Scientist: The binder covers a patch of nonpolar side chains, histidines and acidic residues on the PTS system IICBA component from Enterococcus gallinarum.

The target sequence is: MFFSKKNWLQAPASGNVLPIEEVGDAVFSSKMMGGGFAITEHDGQVFAPVSGIVQDIFPTKHAISLKTDHGAIVLLHMGLETVEMKGAPFTILVEKGQRIQPSDLLAQMDIAALEEADKDSVLIVVLVESDGTLKNEKGHVHFGEKLFHYKSFV

The starting design, an 89-residue minibinder, is: EKAVSAFVNEREEDGKKVALLLLEGAMLDSDGKKIPNPLFVLNSPFTVTIGKDSVTFRYTDPKTGEDKQVRVPLSDLADEVKEQLRKLQ

The two are predicted to dock like this:
Amino acid sequence: MFFSKKNWLQAPASGNVLPIEEVGDAVFSSKMMGGGFAITEHDGQVFAPVSGIVQDIFPTKHAISLKTDHGAIVLLHMGLETVEMKGAPFTILVEKGQRIQPSDLLAQMDIAALEEADKDSVLIVVLVESDGTLKNEKGHVHFGEKLFHYKSFV
Amino acid sequence: EKAVSAFVNEREEDGKKVALLLLEGAMLDSDGKKIPNPLFVLNSPFTVTIGKDSVTFRYTDPKTGEDKQVRVPLSDLADEVKEQLRKLQ
């Protein structure tokens, strides 16, 4: 007998919610890495969407992977085509292996620098190799709001 | 520090290596041309070959059935990433 538990990813920023299918890059929008959502028109403060640990921080600082308490992997990808900026617009406030709780501040994105470089500042949340359901497909959200629910087996 | 990031997520340990590969940065295709989109994801079987100057990822395109490759300069990879990739050879 399988038992499943509903789990939530919270909004990692205050801004406008966007289904991952509407992100302006086919790798994300086709769910090649998994389901998820994105936040646009945010102020660049990036908060933890879930409790767990920091699994990895990409060397170019534009992405962070998190391992949830139930073993799921969540990828936070900051912007589109931002790897070529070599970390310049990103300040990482956490370390690999660090325990994090929902709404802990993980990183800051320099929105002005991204705009100057003509880069999309969308904050993308991917549930790696899995999927779930977005509670609301549009509108404004505040960081910490439960947005994306998924099932895990205990 | 480096111009290329790689992320490998191993999902199963049933005696098979099953991994999601994400590469971001400057990459070359099968013809040796720069790939315009700096984001490459593979969620199907692949092989890794670490050469003198580059790492090559070979796979069969699931849509076309064609054998393809992506190549990354070895000097563009962080040492931790190189170590992880060596374990996949």
């Amino acid at each position: 007998m399988f038992f499943s538990k509903k789990n939530w990813l919270q909004a990692p920023a205050s801004g406008n919610v966007l289904p991952i299918e509407e992100v302006g890059d086919a790798v994300f929008s086709s769910k090649m890495m998994g389901g998820g959502f994105a936040i646009t028109e945010h102020d660049g403060q990036v908060f933890a969407p879930v409790s767990g640990i920091v699994q990895d921080i990409f060397p170019t600082k534009h992405a962070i992977s998190l391992k949830t308490d139930h073993g799921a992997i969540v990828l936070l990808h900051m912007g589109l085509e931002t790897v070529e900026m070599k970390g310049a617009p990103f300040t990482i406030l956490v370390e690999k292996g660090q325990r994090i709780q929902p709404s802990d501040l993980l990183a800051q994105m320099d929105i002005a620098a991204l705009e100057e470089a003509d880069k999309d500042s969308v904050l993308i949340v991917v549930l790696v190799e899995s999927d779930g359901t977005l509670k609301n497909e549009k509108g404004h959200v505040h960081f910490g709001e439960k947005l994306f629910h998924y099932k895990s087996f205990v | 520090e480096k111009a290329v990031s790689a992320f490998v997520n191993e999902r199963e340990e049933d005696g098979k290596k099953v991994a999601l590969l994400l590469l971001e940065g400057a990459m070359l295709d099968s013809d040796g041309k720069k790939i315009p989109n700096p984001l490459f994801v593979l969620n199907s079987p692949f092989t890794v070959t670490i050469g003198k100057d580059s790492v090559t990822f070979r796979y069969t395109d699931p849509k076309t059935g064609e054998d393809k490759q992506v190549r990354v300069p070895l000097s563009d990879l962080a040492d931790e990433v190189k170590e992880q990739l060596r374990k996949l050879q």

How do they meet?

Colleague: All the structures and outcomes here are computed, not measured. The binder lays three strands across the target. Its Phe7, Leu20, Leu22, Leu39 and Val41 cover a surface that includes target Val27, Phe28, Met32, Met33 and Phe58, with polar contacts around it.

Scientist: The first variant changes binder Ser5 to Ile and Asn37 to Trp. What happens?

Colleague: Ser5, on the first strand, rests against target Phe58 and hydrogen-bonds to Thr60, while Asn37, in a loop, grazes target Asp25. The variant is far less likely to bind than the start, by the model, and has no reliable placement. The added bulk may fit poorly, but either replacement could be responsible.

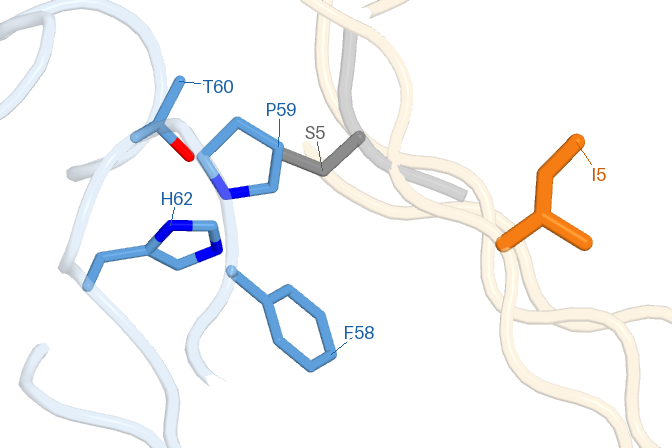
Ser5 to Ile is overlaid on the earlier pose, with the old side chain gray, the new one orange, and target Phe58, Pro59, Thr60 and His62 blue. These views use one predicted model apiece and draw its polar contacts as dashes; the discussion ignores those that don't recur across predictions.

Scientist: What about Glu24 to Ile with Val41 to Trp?

Colleague: Glu24, on the second strand, hydrogen-bonds to target His62 and His77 and touches Val83. Val41, on the third, meets target Val27, Met32 and Met33. The modelled interface deteriorates sharply, leaving the binder's position uncertain. Isoleucine cannot make those hydrogen bonds, and tryptophan may crowd its neighbours.

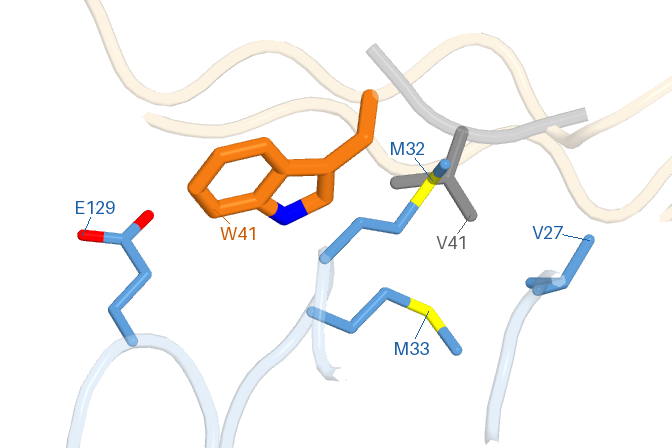
Val41 to Trp is shown with target Val27, Met32, Met33 and Glu129.

Scientist: And Glu24 to Lys alone, at those same histidines?

Colleague: That is expected to reduce affinity greatly, and no dependable pose emerges. Glutamate can accept hydrogen bonds from histidine and charged lysine cannot, which probably explains the loss.

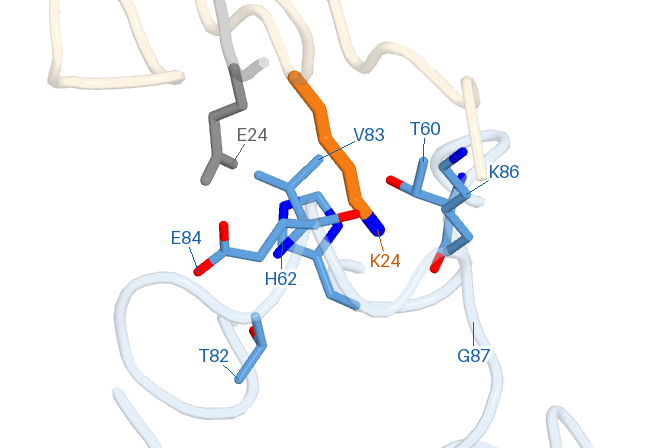
Glu24 to Lys is overlaid on the earlier pose near target Thr60, His62 and Val83.

Scientist: Next are Glu1 to Phe and Phe7 to His.

Colleague: Glu1, at the binder's tip, has no lasting contact, while Phe7, on the first strand, lies against target Phe58 and Ser65. The pair is predicted to be very harmful, with no clear bound arrangement. I suspect the smaller, more polar ring at position 7, though this variant does not isolate it.

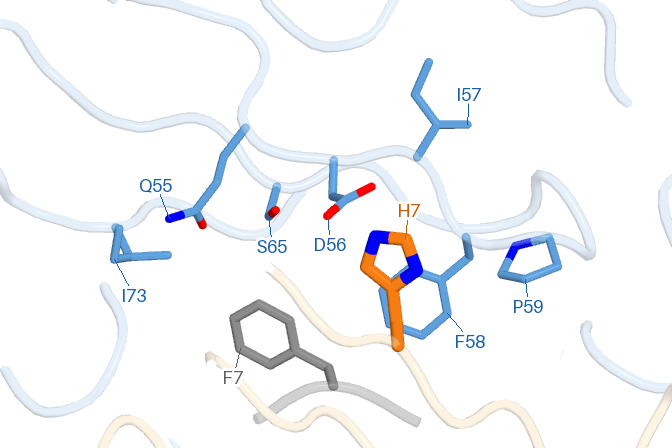
Phe7 to His appears among target residues including Phe58, Ser65 and Ile73.

Scientist: How does Gly25 to Arg with Glu80 to Trp fare?

Colleague: Gly25, in a loop, just brushes target Val83, and Glu80, on the helix, has no steady partner. By the model, this variant is much less likely to bind, and its placement is unresolved. The old contacts explain little, though the loop may need glycine's flexibility. The start remains the running best.

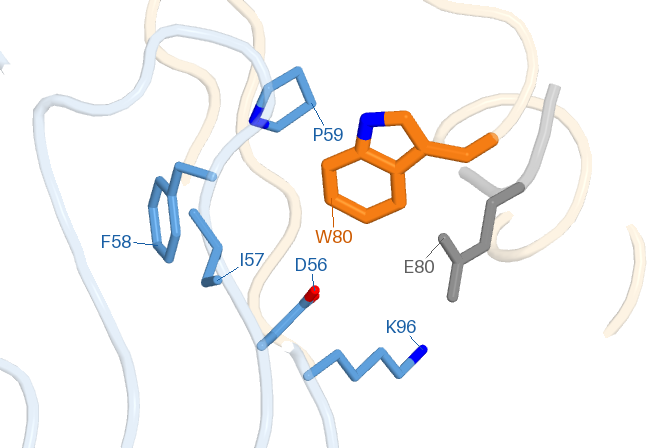
Glu80 to Trp is overlaid on the earlier pose beside target Asp56, Phe58 and Pro59.

Scientist: What does Asn43 to Arg do?

Colleague: Asn43, on the third strand, only skims target Met32 and Glu129. The modelled interface improves greatly, making this the running best. Arg43 hydrogen-bonds to the Met32 backbone and forms a salt bridge with Glu129. Binder Phe7 gains target Met33 and Val128, and binder Asn9 also reaches Val128. Meanwhile, binder Ser5 loses its bond to target Thr60, and binder Leu22 leaves target Phe58. The benefit may come from replacing asparagine with a longer side chain, or from this repacking, as much as from the new bonds.

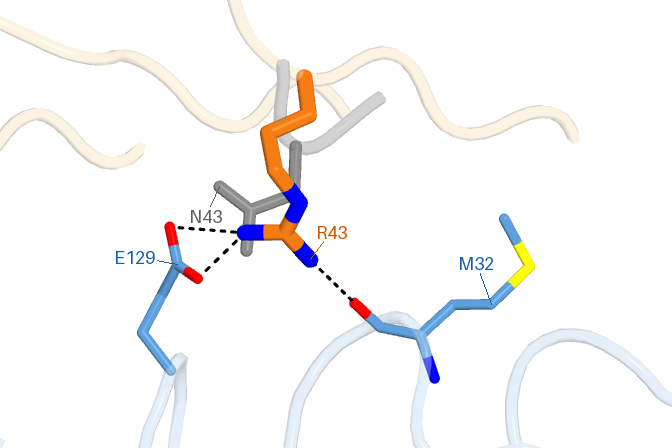
Asn43 to Arg is shown with target Met32 and Glu129.

Scientist: With Arg43 in place, what about Lys2 to Pro?

Colleague: Lys2, in the opening loop, lightly touches target Thr60, Val83 and Lys86. The replacement is predicted to be helpful and is carried forward. Pro2 makes similarly faint contact with target Pro59, Thr60 and Lys86, so contacts do not explain the gain. Proline may steady the chain end.

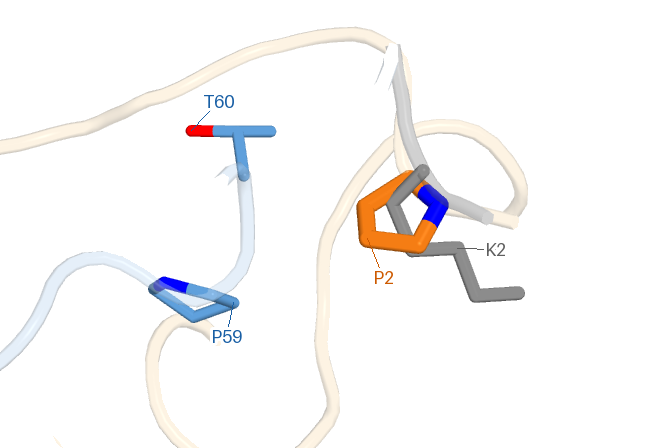
Lys2 to Pro appears beside target Pro59 and Thr60.

Scientist: Then Leu39 to Ser together with Ala78 to Ser?

Colleague: Leu39, on the third strand, now touches target Asp25, Val27 and Phe28, and Ala78, in a loop, sits against target Pro59. The pair is predicted to be harmless, without a gain, so the running best stands. Ser39 keeps Val27 and hydrogen-bonds to Asp25, perhaps offsetting the lost packing, while Ser78 still meets Pro59.

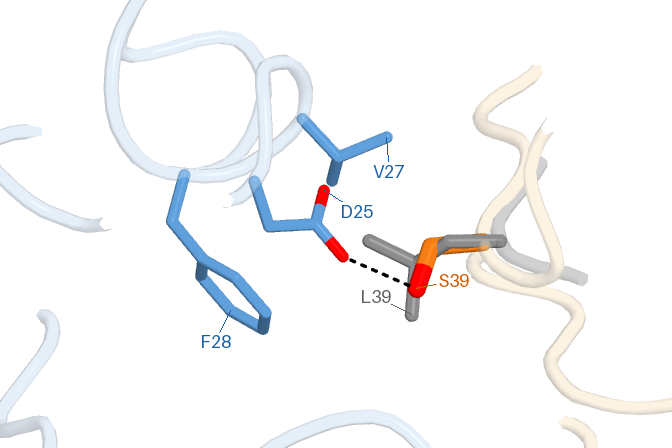
Leu39 to Ser is shown with target Asp25, Val27 and Phe28.

Scientist: What follows from Phe7 to Asn?

Colleague: In the running best, Phe7 nestles against target Met33, Phe58 and Val128. This replacement is expected to reduce affinity severely. The pose shifts, with Asn7 touching target Gln55 and hydrogen-bonding to Asp56. Binder Asn9 and Arg11 find new partners but lose their bonds to target Glu129. New polar contacts apparently cannot make up for a large ring on a nonpolar patch.

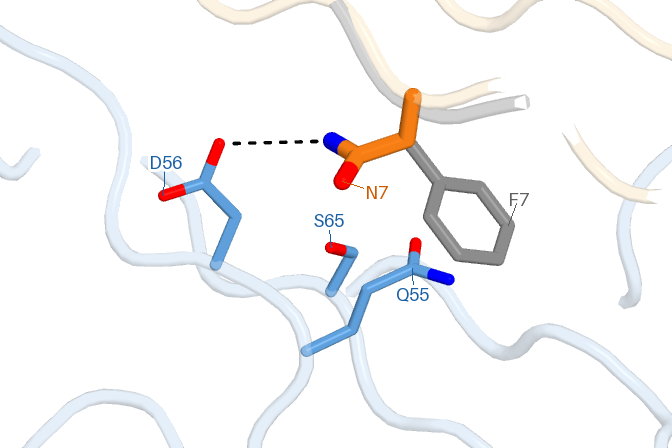
Phe7 to Asn is shown with the old binder overlaid on the new pose, near target Gln55, Asp56 and Ser65.

Scientist: And Phe7 to Leu with Gly25 to Glu?

Colleague: These alter the same ring and the glycine beside target Val83. The modelled interface deteriorates badly, and the binder has no settled position. Leucine may lack the ring's breadth, or glutamate may strain the loop, and the two effects cannot be separated.

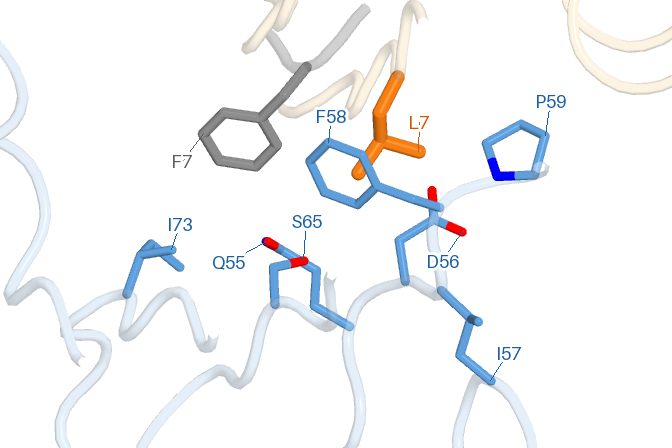
Phe7 to Leu appears near target Phe58, Ser65 and Ile73.

Scientist: What if Glu24, the partner of target His62 and His77, goes to Leu?

Colleague: The model makes that variant far less likely to bind and offers no trustworthy pose. Leucine has similar bulk but no polar group, so it presumably leaves the histidines without a hydrogen-bond partner.

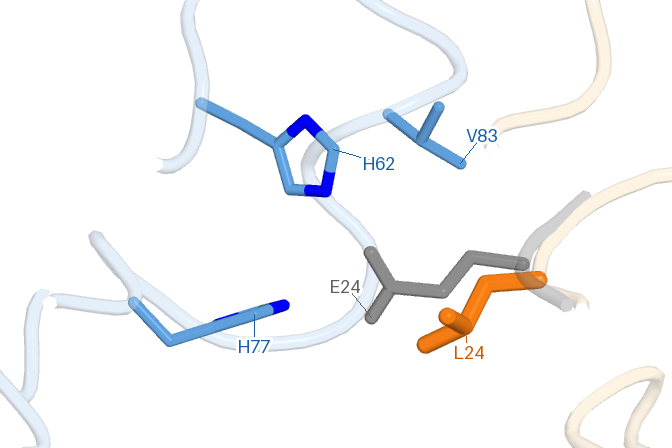
Glu24 to Leu is overlaid on the earlier pose with target His62, His77 and Val83.

Scientist: How about Asn9 to His with Phe40 to Leu?

Colleague: Asn9, on the first strand, touches target Val128 and hydrogen-bonds to Glu129. Phe40, on the third, has no persistent target contact. Together the replacements are expected to enhance affinity, and both join the running best. His9 gives up the hydrogen bond but lies against target Ile73, Val128 and Glu129, while Leu40 stays out of the interface. The broader packing may help, though an internal effect of Leu40 is possible. Binder Glu80 also ends up near the like-charged target Asp56.

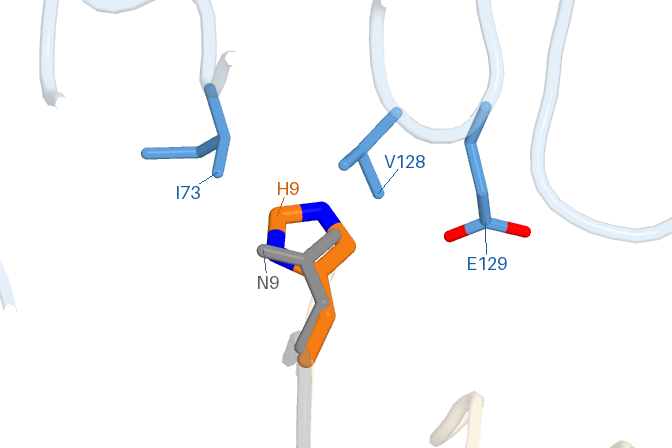
Asn9 to His is shown with target Ile73, Val128 and Glu129.

Scientist: Arg43 bonds to the target's Met32 backbone and Glu129. What does Arg43 to Met do?

Colleague: Predicted affinity is about unchanged, and Arg43 stays. Met43 merely grazes Met32, so arginine's bonds look dispensable in this background. A long, flexible side chain may be enough.

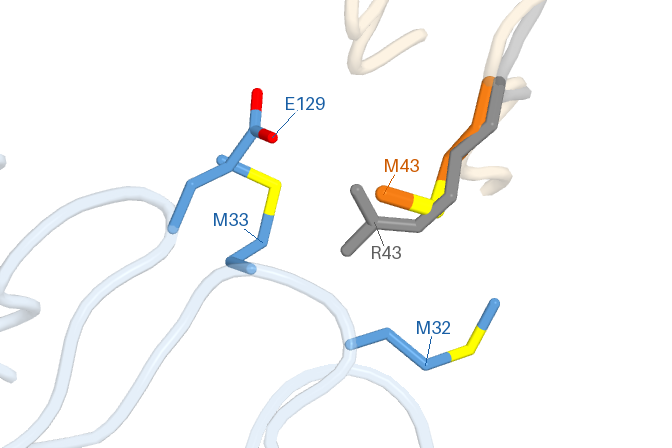
Arg43 to Met appears with target Met32, Met33 and Glu129.

Scientist: And Ala78 to Val, where the loop meets target Pro59?

Colleague: That is predicted to be harmful and is not kept. Val78 still touches Pro59, so the contacts give no clear reason. A branched side chain may suit this loop less well than small alanine or serine.

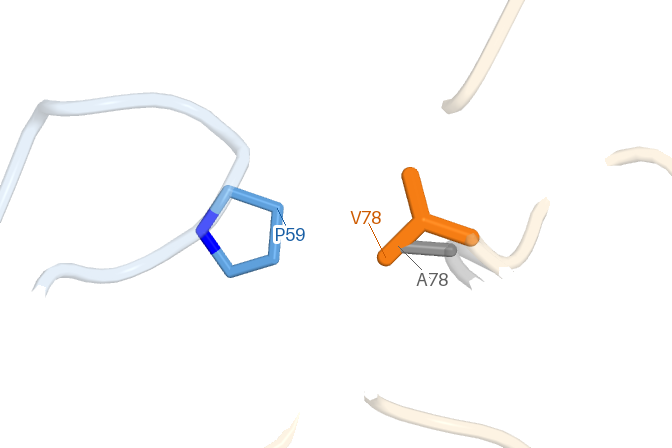
Ala78 to Val is shown beside target Pro59.

Scientist: What about Glu24 to Gln, facing the target's histidines and Val83?

Colleague: The variant is less likely to bind than the running best, by the model. Gln24 keeps the hydrogen bonds to His62 and His77 and touches Val83, but no longer packs against the histidines. This suggests that the negative charge matters beyond hydrogen bonding alone.

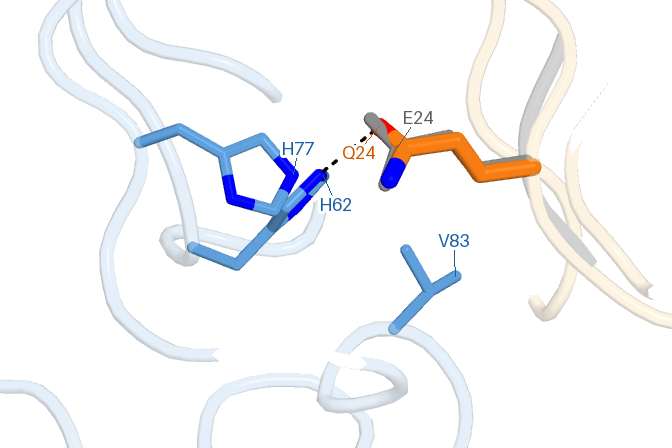
Glu24 to Gln appears with target His62, His77 and Val83.

Scientist: And Glu24 to Arg with Pro38 to Ser?

Colleague: Glu24 holds those same histidines, and Pro38, in a loop, leans on target Glu81. The pair is expected to reduce affinity drastically, and no convincing pose remains. Charge reversal is a plausible cause, as with lysine, although losing proline may contribute.

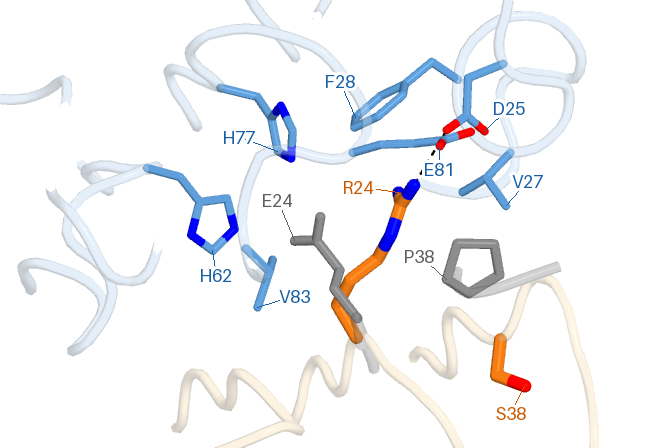
Glu24 to Arg and Pro38 to Ser are shown with target residues including His62, His77, Glu81 and Val83.

Scientist: Which design is best overall?

Colleague: It carries Lys2 to Pro, Asn9 to His, Phe40 to Leu and Asn43 to Arg. By the model, it is far more likely to bind than the start, and its interface is predicted with confidence.

Its sequence is: EPAVSAFVHEREEDGKKVALLLLEGAMLDSDGKKIPNPLLVLRSPFTVTIGKDSVTFRYTDPKTGEDKQVRVPLSDLADEVKEQLRKLQ

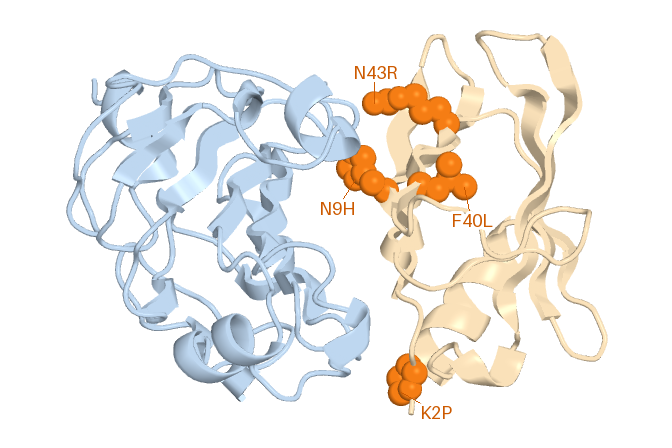
The final complex shows the target in pale blue and the binder in pale orange, with side chains that differ from the start as orange spheres.

Scientist: So what does this target want from a binder?

Colleague: The predictions favor glutamate at binder position 24, facing target His62 and His77, and phenylalanine at 7, against target Met33, Phe58 and Val128. Around these anchors, binder Leu20, Leu22 and Val41 cover target Met33, and binder Arg11 pairs with target Glu129, though none is varied alone. The predictions also favor proline at 2, a long side chain such as arginine or methionine at 43, a small one at 78, and histidine at 9 together with leucine at 40. Serine appears tolerated at 39. They argue against a nonpolar, positive or even neutral amide side chain at 24, a small polar one at 7, and valine at 78.